Engineer: The target is a hydrogenase maturation protease from a Deltaproteobacteria bacterium: MTRPEPARIVCIGNRFVEADALGPRVFDRLSAQALPRGVAVIDGGTRGPDLLSECDGARRIVFVDALRGFGPPGEVVRLSEVDADLGPTDHGAGLPWLLRALPLAFDPAPDACVVGADGAPDDALCARVAAAALAAIRASGGAP

The starting minibinder is: NTSEVRRSFLRFVLEIIRLFDRNDPPDGDDESPSDSEERFDRSLRILEGALSGVPAEEREEYLRAFEELRAFFR

Modelled complex:
């Protein structure tokens, strides 16, 4: 009998800027529902490097953020930690820093990935991104 | 030992974040912006010393990440 490994879903963005509100709206959705044991959702806002402290103690981390340039608008994208060359994002120099800092700050480093999308963060998109973030938390181990 | 290096880096980063974040409400308002920059510089020098036995490539990664942290608190 194993206890759930600690996991965090860290939502990033500026809720007052429509193009940057995906993370905050996903946070609102996830915080309004029961989450699997061991999973916490964090309202990361635009805190940048301050979020490193919210990563302490996690085995798995999913960052939720608006992602431009990785697929068609409305399509949910999942990027692994090794794909962390995100290039410029519209609002977040902090996320690339966080991904680089995790293995420098923690042993073992948390398994981290990014889940997001481009496009207007309407209810349907936020629901799909929230579901993908939860799925990524569950699928952190190498399987087949 | 790389585990000790990681814990030193983590402690320094968390200390700097706590100083800039001010988790508790301020009571005495005697801390100035120049005090914060001085504390950052002092922490950087201590981290550099703690990294002296670490291979150069790894040391540079820690120092770069810590120095980039300064840009977020200017």
């Amino acid at each position: 009998m194993t206890r759930p490994e600690p996991a965090r879903i860290v939502c990033i963005g500026n809720r007052f800027v429509e193009a940057d509100a995906l993370g905050p709206r996903v946070f609102d959705r996830l915080s309004a529902q029961a989450l699997p044991r061991g999973v916490a959702v964090i309202d990361g806002g635009t805190r940048g490097p301050d979020l490193l402290s919210e990563c302490d103690g996690a085995r798995r981390i999913v960052f939720v953020d608006a992602l431009r340039g990785f697929g068609p608008p409305g399509e949910v994208v999942r990027l692994s930690e090794v794909d962390a060359d995100l290039g410029p994002t519209d609002h977040g120099a902090g996320l690339p820093w966080l991904l680089r800092a995790l293995p420098l700050a923690f042993d073992p480093a948390p398994d981290a990935c990014v889940v997001g999308a481009d496009g207007a963060p309407d209810d349907a998109l936020c629901a799909r991104v929230a579901a993908a973030a939860l799925a990524a938390i569950r699928a952190s181990g190498g399987a087949p | 030992n790389t585990s000790e290096v990681r814990r030193s880096f983590l402690r320094f980063v968390l200390e700097i974040i706590r100083l800039f974040d001010r988790n508790d409400p301020p009571d005495g308002d005697d801390e100035s912006p120049s005090d914060s920059e001085e504390r950052f510089d002092r922490s950087l020098r201590i981290l550099e010393g703690a990294l002296s036995g670490v291979p150069a490539e790894e040391r540079e990664e820690y120092l770069r990440a810590f120095e980039e942290l300064r840009a977020f608190f200017r």

Analyst: All structures and binding outcomes here are predictions drawn from modeled interfaces, not measurements.

Engineer: What happens when the binder gets S3T+R6P+L10M?

Analyst: In helix 1, S3 has no steady partner, R6 hydrogen-bonds to the target's P103 backbone and lies along L104 through D107, and L10 touches target A105 and F106. The swaps are predicted to diminish binding sharply, leaving no reliable pose. Proline probably disrupts the helix and forfeits arginine's contacts, though its effect isn't isolated.

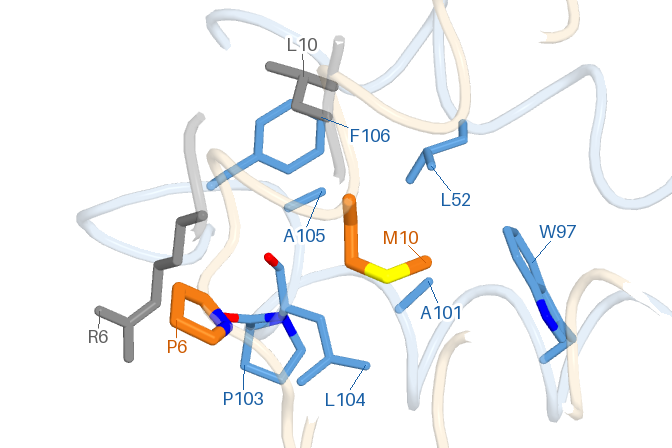
R6P+L10M overlaid on the starting pose near target P103 through F106, with old side chains gray, new ones orange and target residues blue. In every panel, a dashed line is a polar contact in that particular model; the text goes by what most predictions agree on, which may be fewer bonds.

Engineer: With the start still the parent, what about A65L?

Analyst: A65, in helix 3, makes only a backbone hydrogen bond to target W97. Leucine is predicted to boost binding. It keeps that bond and nestles against target W97, R100, A101 and L104, while binder E61 also reaches L104. The larger side chain likely fills a hydrophobic space that alanine leaves open. This becomes the parent.

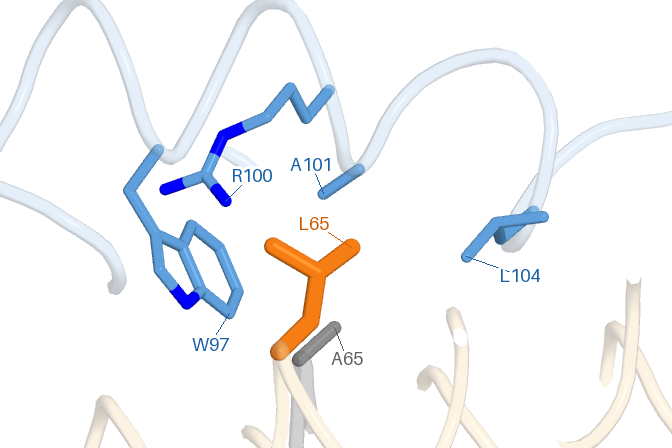
A65L beside target W97, R100, A101 and L104.

Engineer: How does R6Y+L10I+I17V compare?

Analyst: In this parent, R6 holds target P103 through D107, L10 touches target L52, and I17 meets target P49 and D50. The combination is predicted to be very harmful. The binder has no convincing placement, perhaps because rigid tyrosine cannot reproduce arginine's reach to the target backbone.

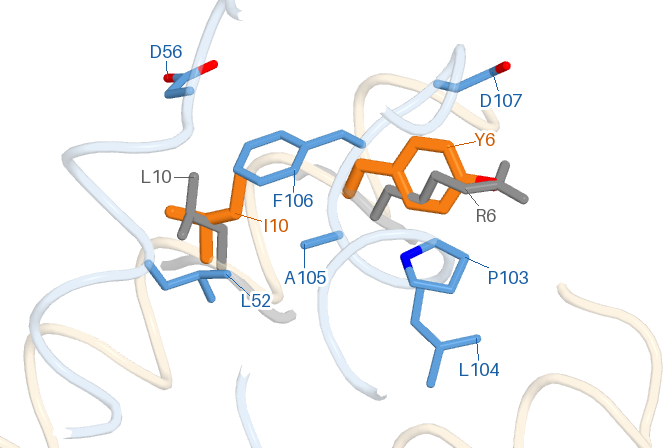
R6Y+L10I near target L52, D56 and P103 through D107.

Engineer: And R6H+L65I+L69K?

Analyst: Besides R6, this replaces L65, seated by target W97 and A101, and L69, which rests on target P49 and W97. These swaps are predicted to diminish binding greatly. No dependable pose emerges. Histidine may be too short, and lysine would bring a charge onto a nonpolar patch.

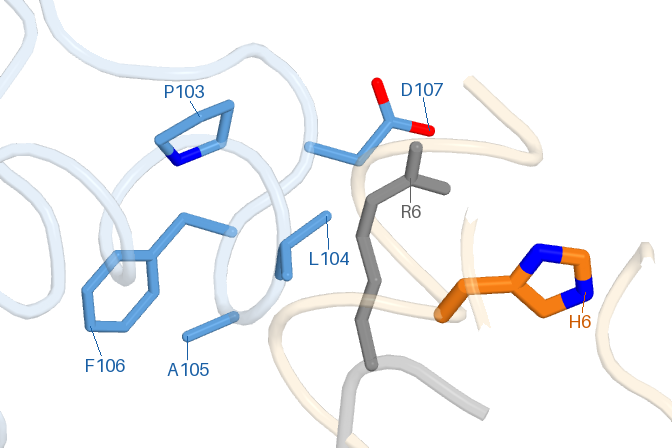
R6H overlaid on the parent's pose beside target P103 through D107.

Engineer: What does E58P+L69F+F72Y do in helix 3?

Analyst: E58 grazes target L104, L69 touches target P49 and W97, and F72 covers target P49, A93, G94 and W97. The set is predicted to be very harmful. P58 has no steady contact, F69 keeps leucine's partners, and Y72 loses target G94 and W97. Extra bulk and a hydroxyl may fit poorly here, and proline may strain the helix.

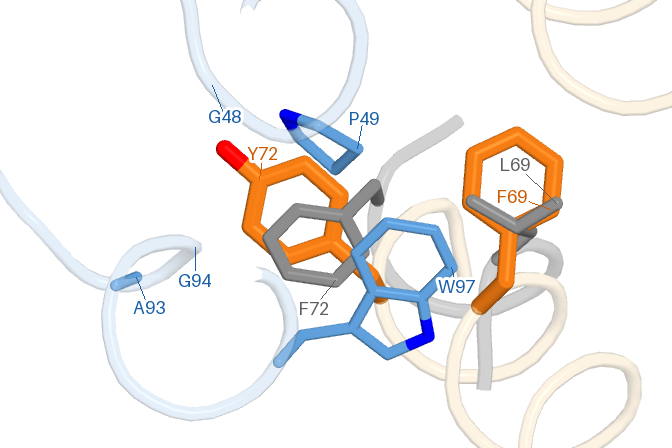
L69F+F72Y near target P49, A93, G94 and W97.

Engineer: How about F9L+L69A+F72Y?

Analyst: F9 leans on target W97, L104 and A105, while L69 and F72 share target P49 and W97. Changing them together is predicted to diminish binding severely. The complex cannot be placed reliably; smaller residues at 9 and 69 plausibly hollow out its hydrophobic center.

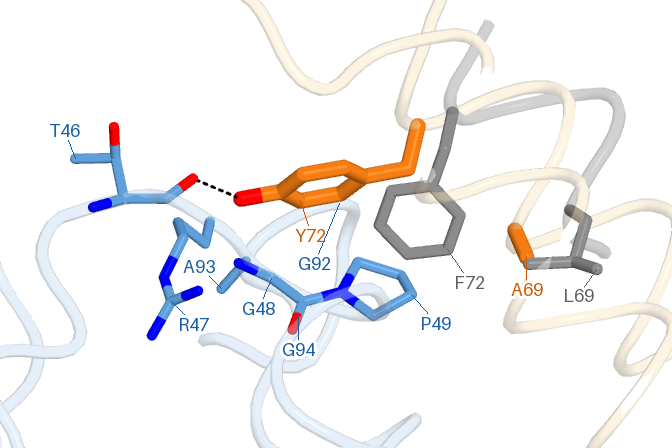
L69A+F72Y near target R47, P49, A93 and G94.

Engineer: What of R6N+I17R+E68Y?

Analyst: R6 lines target P103 through D107, I17 touches target P49 and D50, and E68 forms a salt bridge with target R100. This trio is predicted to be highly harmful, with no trustworthy pose. Shortening residue 6 and removing the acid at 68 could both cost polar interactions.

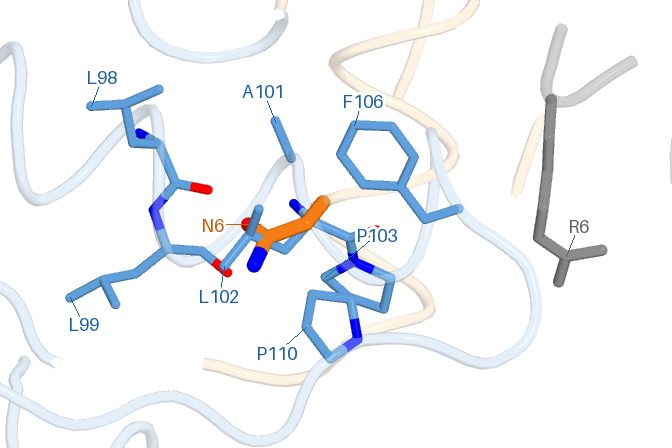
R6N overlaid on the parent's pose near target L102, P103 and F106.

Engineer: And the design with L10M+E58Y+L65M?

Analyst: L10 touches target L52, E58 skims target L104, and L65 sits among target W97, R100, A101 and L104. The swaps are predicted to diminish binding. M10 adds target S53, A105 and F106, M65 keeps leucine's partners, and Y58 finds none. However, binder R6 stops packing against target F106, and binder F72 leaves target G94 and W97. Those losses may outweigh the gains.

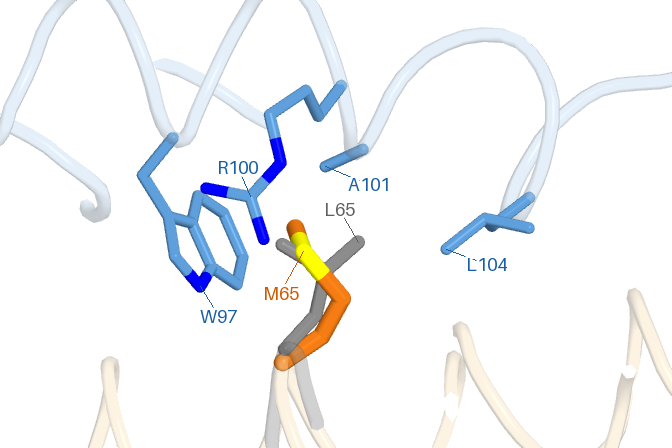
L65M among target W97, R100, A101 and L104.

Engineer: What follows from Y62A+L65Q+F72A?

Analyst: Y62 touches target L104 and hydrogen-bonds to its backbone, while L65 and F72 both meet target W97. Replacing them is predicted to be very harmful. No credible pose remains, probably because removing the rings and making position 65 polar strips much of helix 3's hydrophobic face.

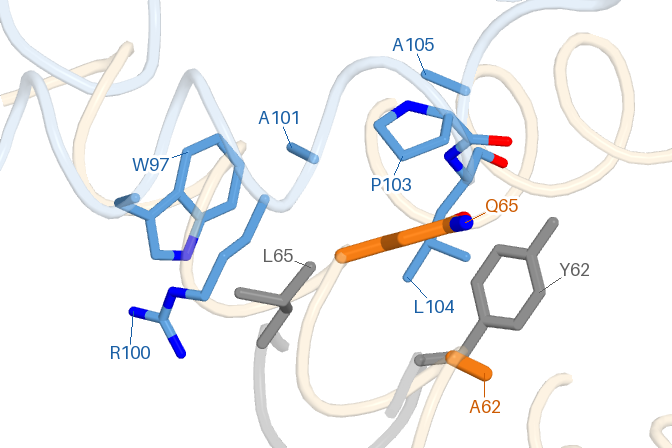
Y62A+L65Q overlaid on the parent's pose near target W97, R100 and L104.

Engineer: How does L10R+I17V+D21R fare?

Analyst: L10 touches target L52, I17 meets target P49 and D50, and D21 has no steady partner. Together the swaps are predicted to be helpful. R10 lies against target A105 and F106, hydrogen-bonding to the A105 backbone, and V17 keeps isoleucine's partners. R21 forms a salt bridge with target D50, despite the target's positive R47 nearby. Binder V13 gains target L52, while binder F9 loses target L104. The new polar links may explain the gain, and all three swaps enter the parent.

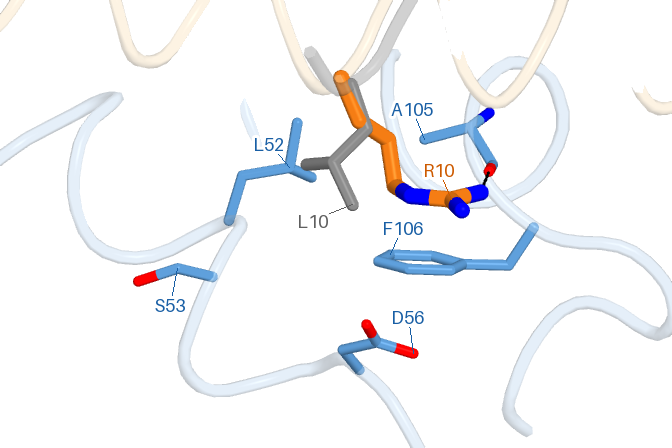
L10R near target L52, A105 and F106.

Engineer: What about R64D alone?

Analyst: R64 sits near the like charge of target R100. The swap is predicted to be harmless, leaving binding about the same. D64 makes no lasting contact, and binder F72 picks up target A93. The repulsion apparently costs little. The parent keeps R64.

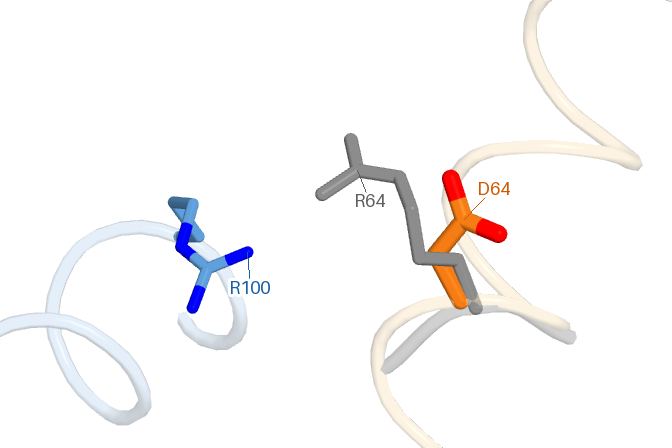
R64D near target R100.

Engineer: And R10E+L69W+F72N?

Analyst: R10 bonds to the target's A105 backbone, and L69 and F72 cover target P49 and W97. These changes are predicted to diminish binding drastically, and the pose is uncertain. Glutamate cannot donate arginine's hydrogen bond, tryptophan may crowd position 69, and asparagine is probably too polar for 72.

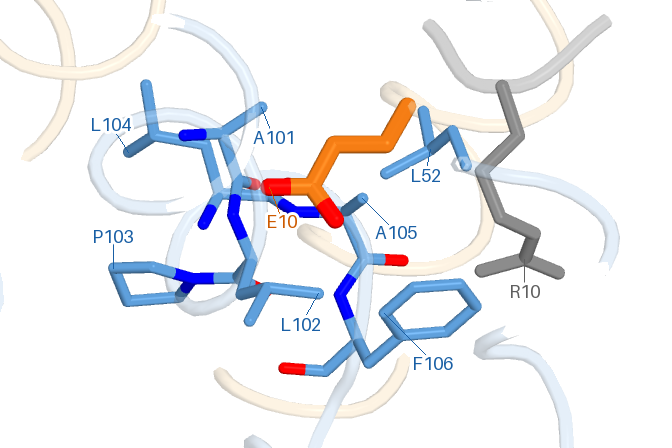
R10E overlaid on the parent's pose near target L52, A105 and F106.

Engineer: What does E57V do?

Analyst: E57, in helix 3, has no regular contact with the target. Valine is predicted to be neutral for binding. It makes no steady contact either, so the position likely lies outside the interface. The parent stays.

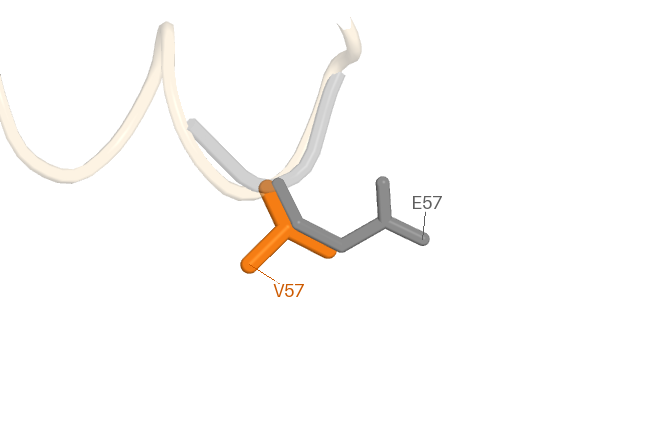
E57V, with no target residue close enough to draw.

Engineer: How about R10Y+Y62F+L65E?

Analyst: R10 and Y62 bond to the target backbone at A105 and L104 respectively, and L65 sits against target W97 and A101. The combination is predicted to be severely harmful. Without a reliable pose the cause is unclear, but glutamate may bury a charge, and phenylalanine lacks Y62's hydroxyl.

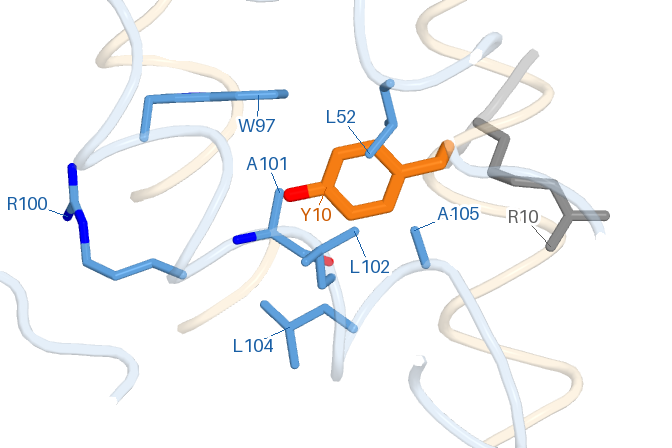
R10Y overlaid on the parent's pose near target L52, L104 and A105.

Engineer: What happens with R6M+L65Y+F72T?

Analyst: R6 runs along target L104 through D107, L65 meets target W97, and F72 covers target P49, G94 and W97. The swaps are predicted to diminish binding steeply, with no settled placement. Methionine lacks arginine's charge, tyrosine may overfill position 65, and threonine may underfill 72.

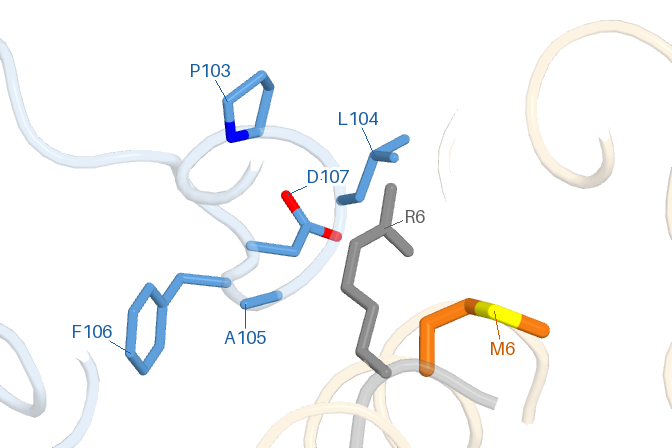
R6M overlaid on the parent's pose beside target P103 through D107.

Engineer: And L69Y by itself?

Analyst: L69 rests on target P49 and W97. This single swap is predicted to be very harmful. Tyrosine keeps both partners, but helix 1's contacts shift: R6 loses target A105 and F106, F9 trades target W97 for L104, and L14 gains target L52. The larger, more polar side chain may push the binder out of register.

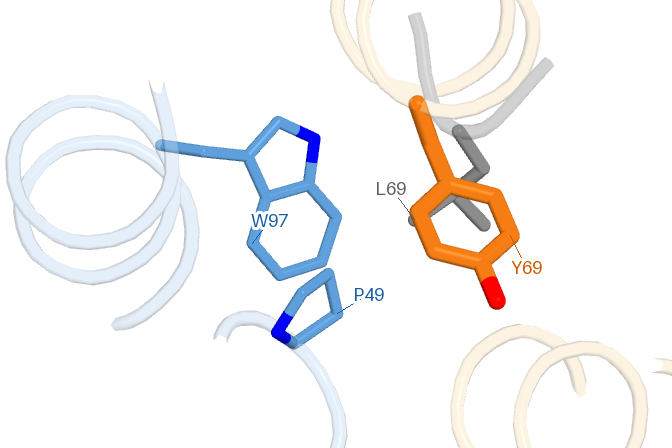
L69Y beside target P49 and W97.

Engineer: What about R10Y+L14V+E61V?

Analyst: R10 holds target A105 and F106, L14 brushes target D50 and S53, and E61 touches target L104. The set is predicted to boost binding. Y10 spans target L52, S53, D56, A105 and F106 and hydrogen-bonds to D56, while the new valines make little or no contact. Target D107 gains a hydrogen bond from binder S3 and a salt bridge from binder R6. Binder F9 trades target W97 for L104, and binder R64 no longer sits near target R100. Tyrosine likely suits this mixed nonpolar and acidic patch, though its share isn't isolated. All three swaps carry forward.

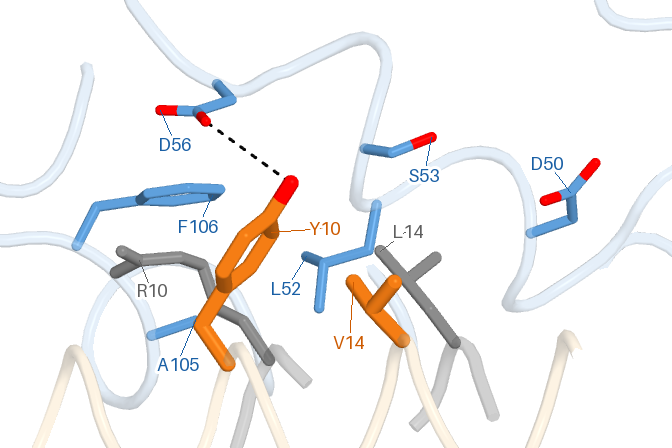
R10Y+L14V near target L52, S53, D56, A105 and F106.

Engineer: How does Y10R+D24R+R64D compare?

Analyst: Y10 links target D56 with the patch around L52 and F106; neither the loop residue D24 nor R64 has a steady partner. These swaps are predicted to diminish binding greatly. R10 regains the target's A105 backbone but misses L52, S53 and D56, while R24 and D64 engage nothing. Binder S3 loses target D107, and binder F9 regains target W97. Since R64D is predicted to be harmless in the earlier parent, losing tyrosine is the likeliest cause.

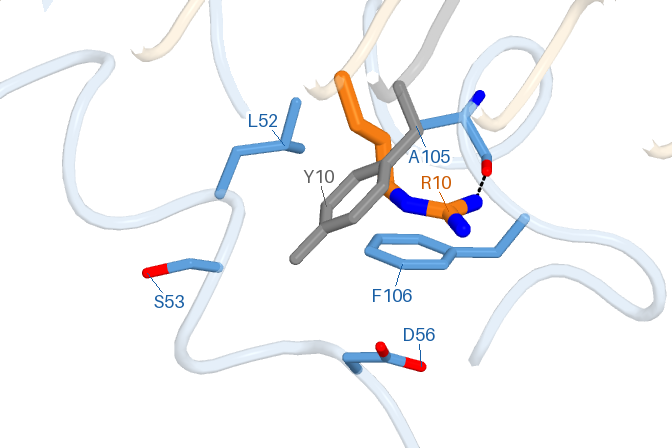
Y10R near target L52, S53, D56, A105 and F106.

Engineer: Which design comes out best?

Analyst: The one carrying L10Y+L14V+I17V+D21R+E61V+A65L, which together are predicted to boost binding greatly over the start, with a confidently modeled interface: NTSEVRRSFYRFVVEIVRLFRRNDPPDGDDESPSDSEERFDRSLRILEGALSGVPAEEREVYLRLFEELRAFFR

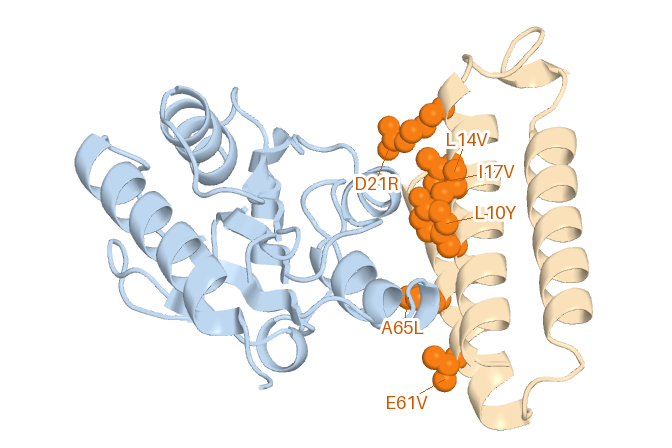
The final complex, target pale blue and binder pale orange, with side chains changed from the start as orange spheres.

Engineer: What does this target want from a binder?

Analyst: The predictions favor a hydrophobic face on helices 1 and 3 covering target P49, W97, A101 and L104. The binder supplies rings at F9 and F72, compact side chains at V13 and V17, and leucines at 65 and 69. Single swaps give the clearest evidence, favoring leucine over alanine at 65 and over tyrosine at 69.

Around that face, they favor matched polar groups: binder R6 for the target's P103 through D107 stretch, Y10 for target D56, Y62 for the target's L104 backbone, E68 for target R100, and S3 for target D107. They disfavor replacing R6, putting polar or charged residues at 65, resizing L69, and shrinking F72 or adding a hydroxyl to it, although most of those warnings rest on combined swaps.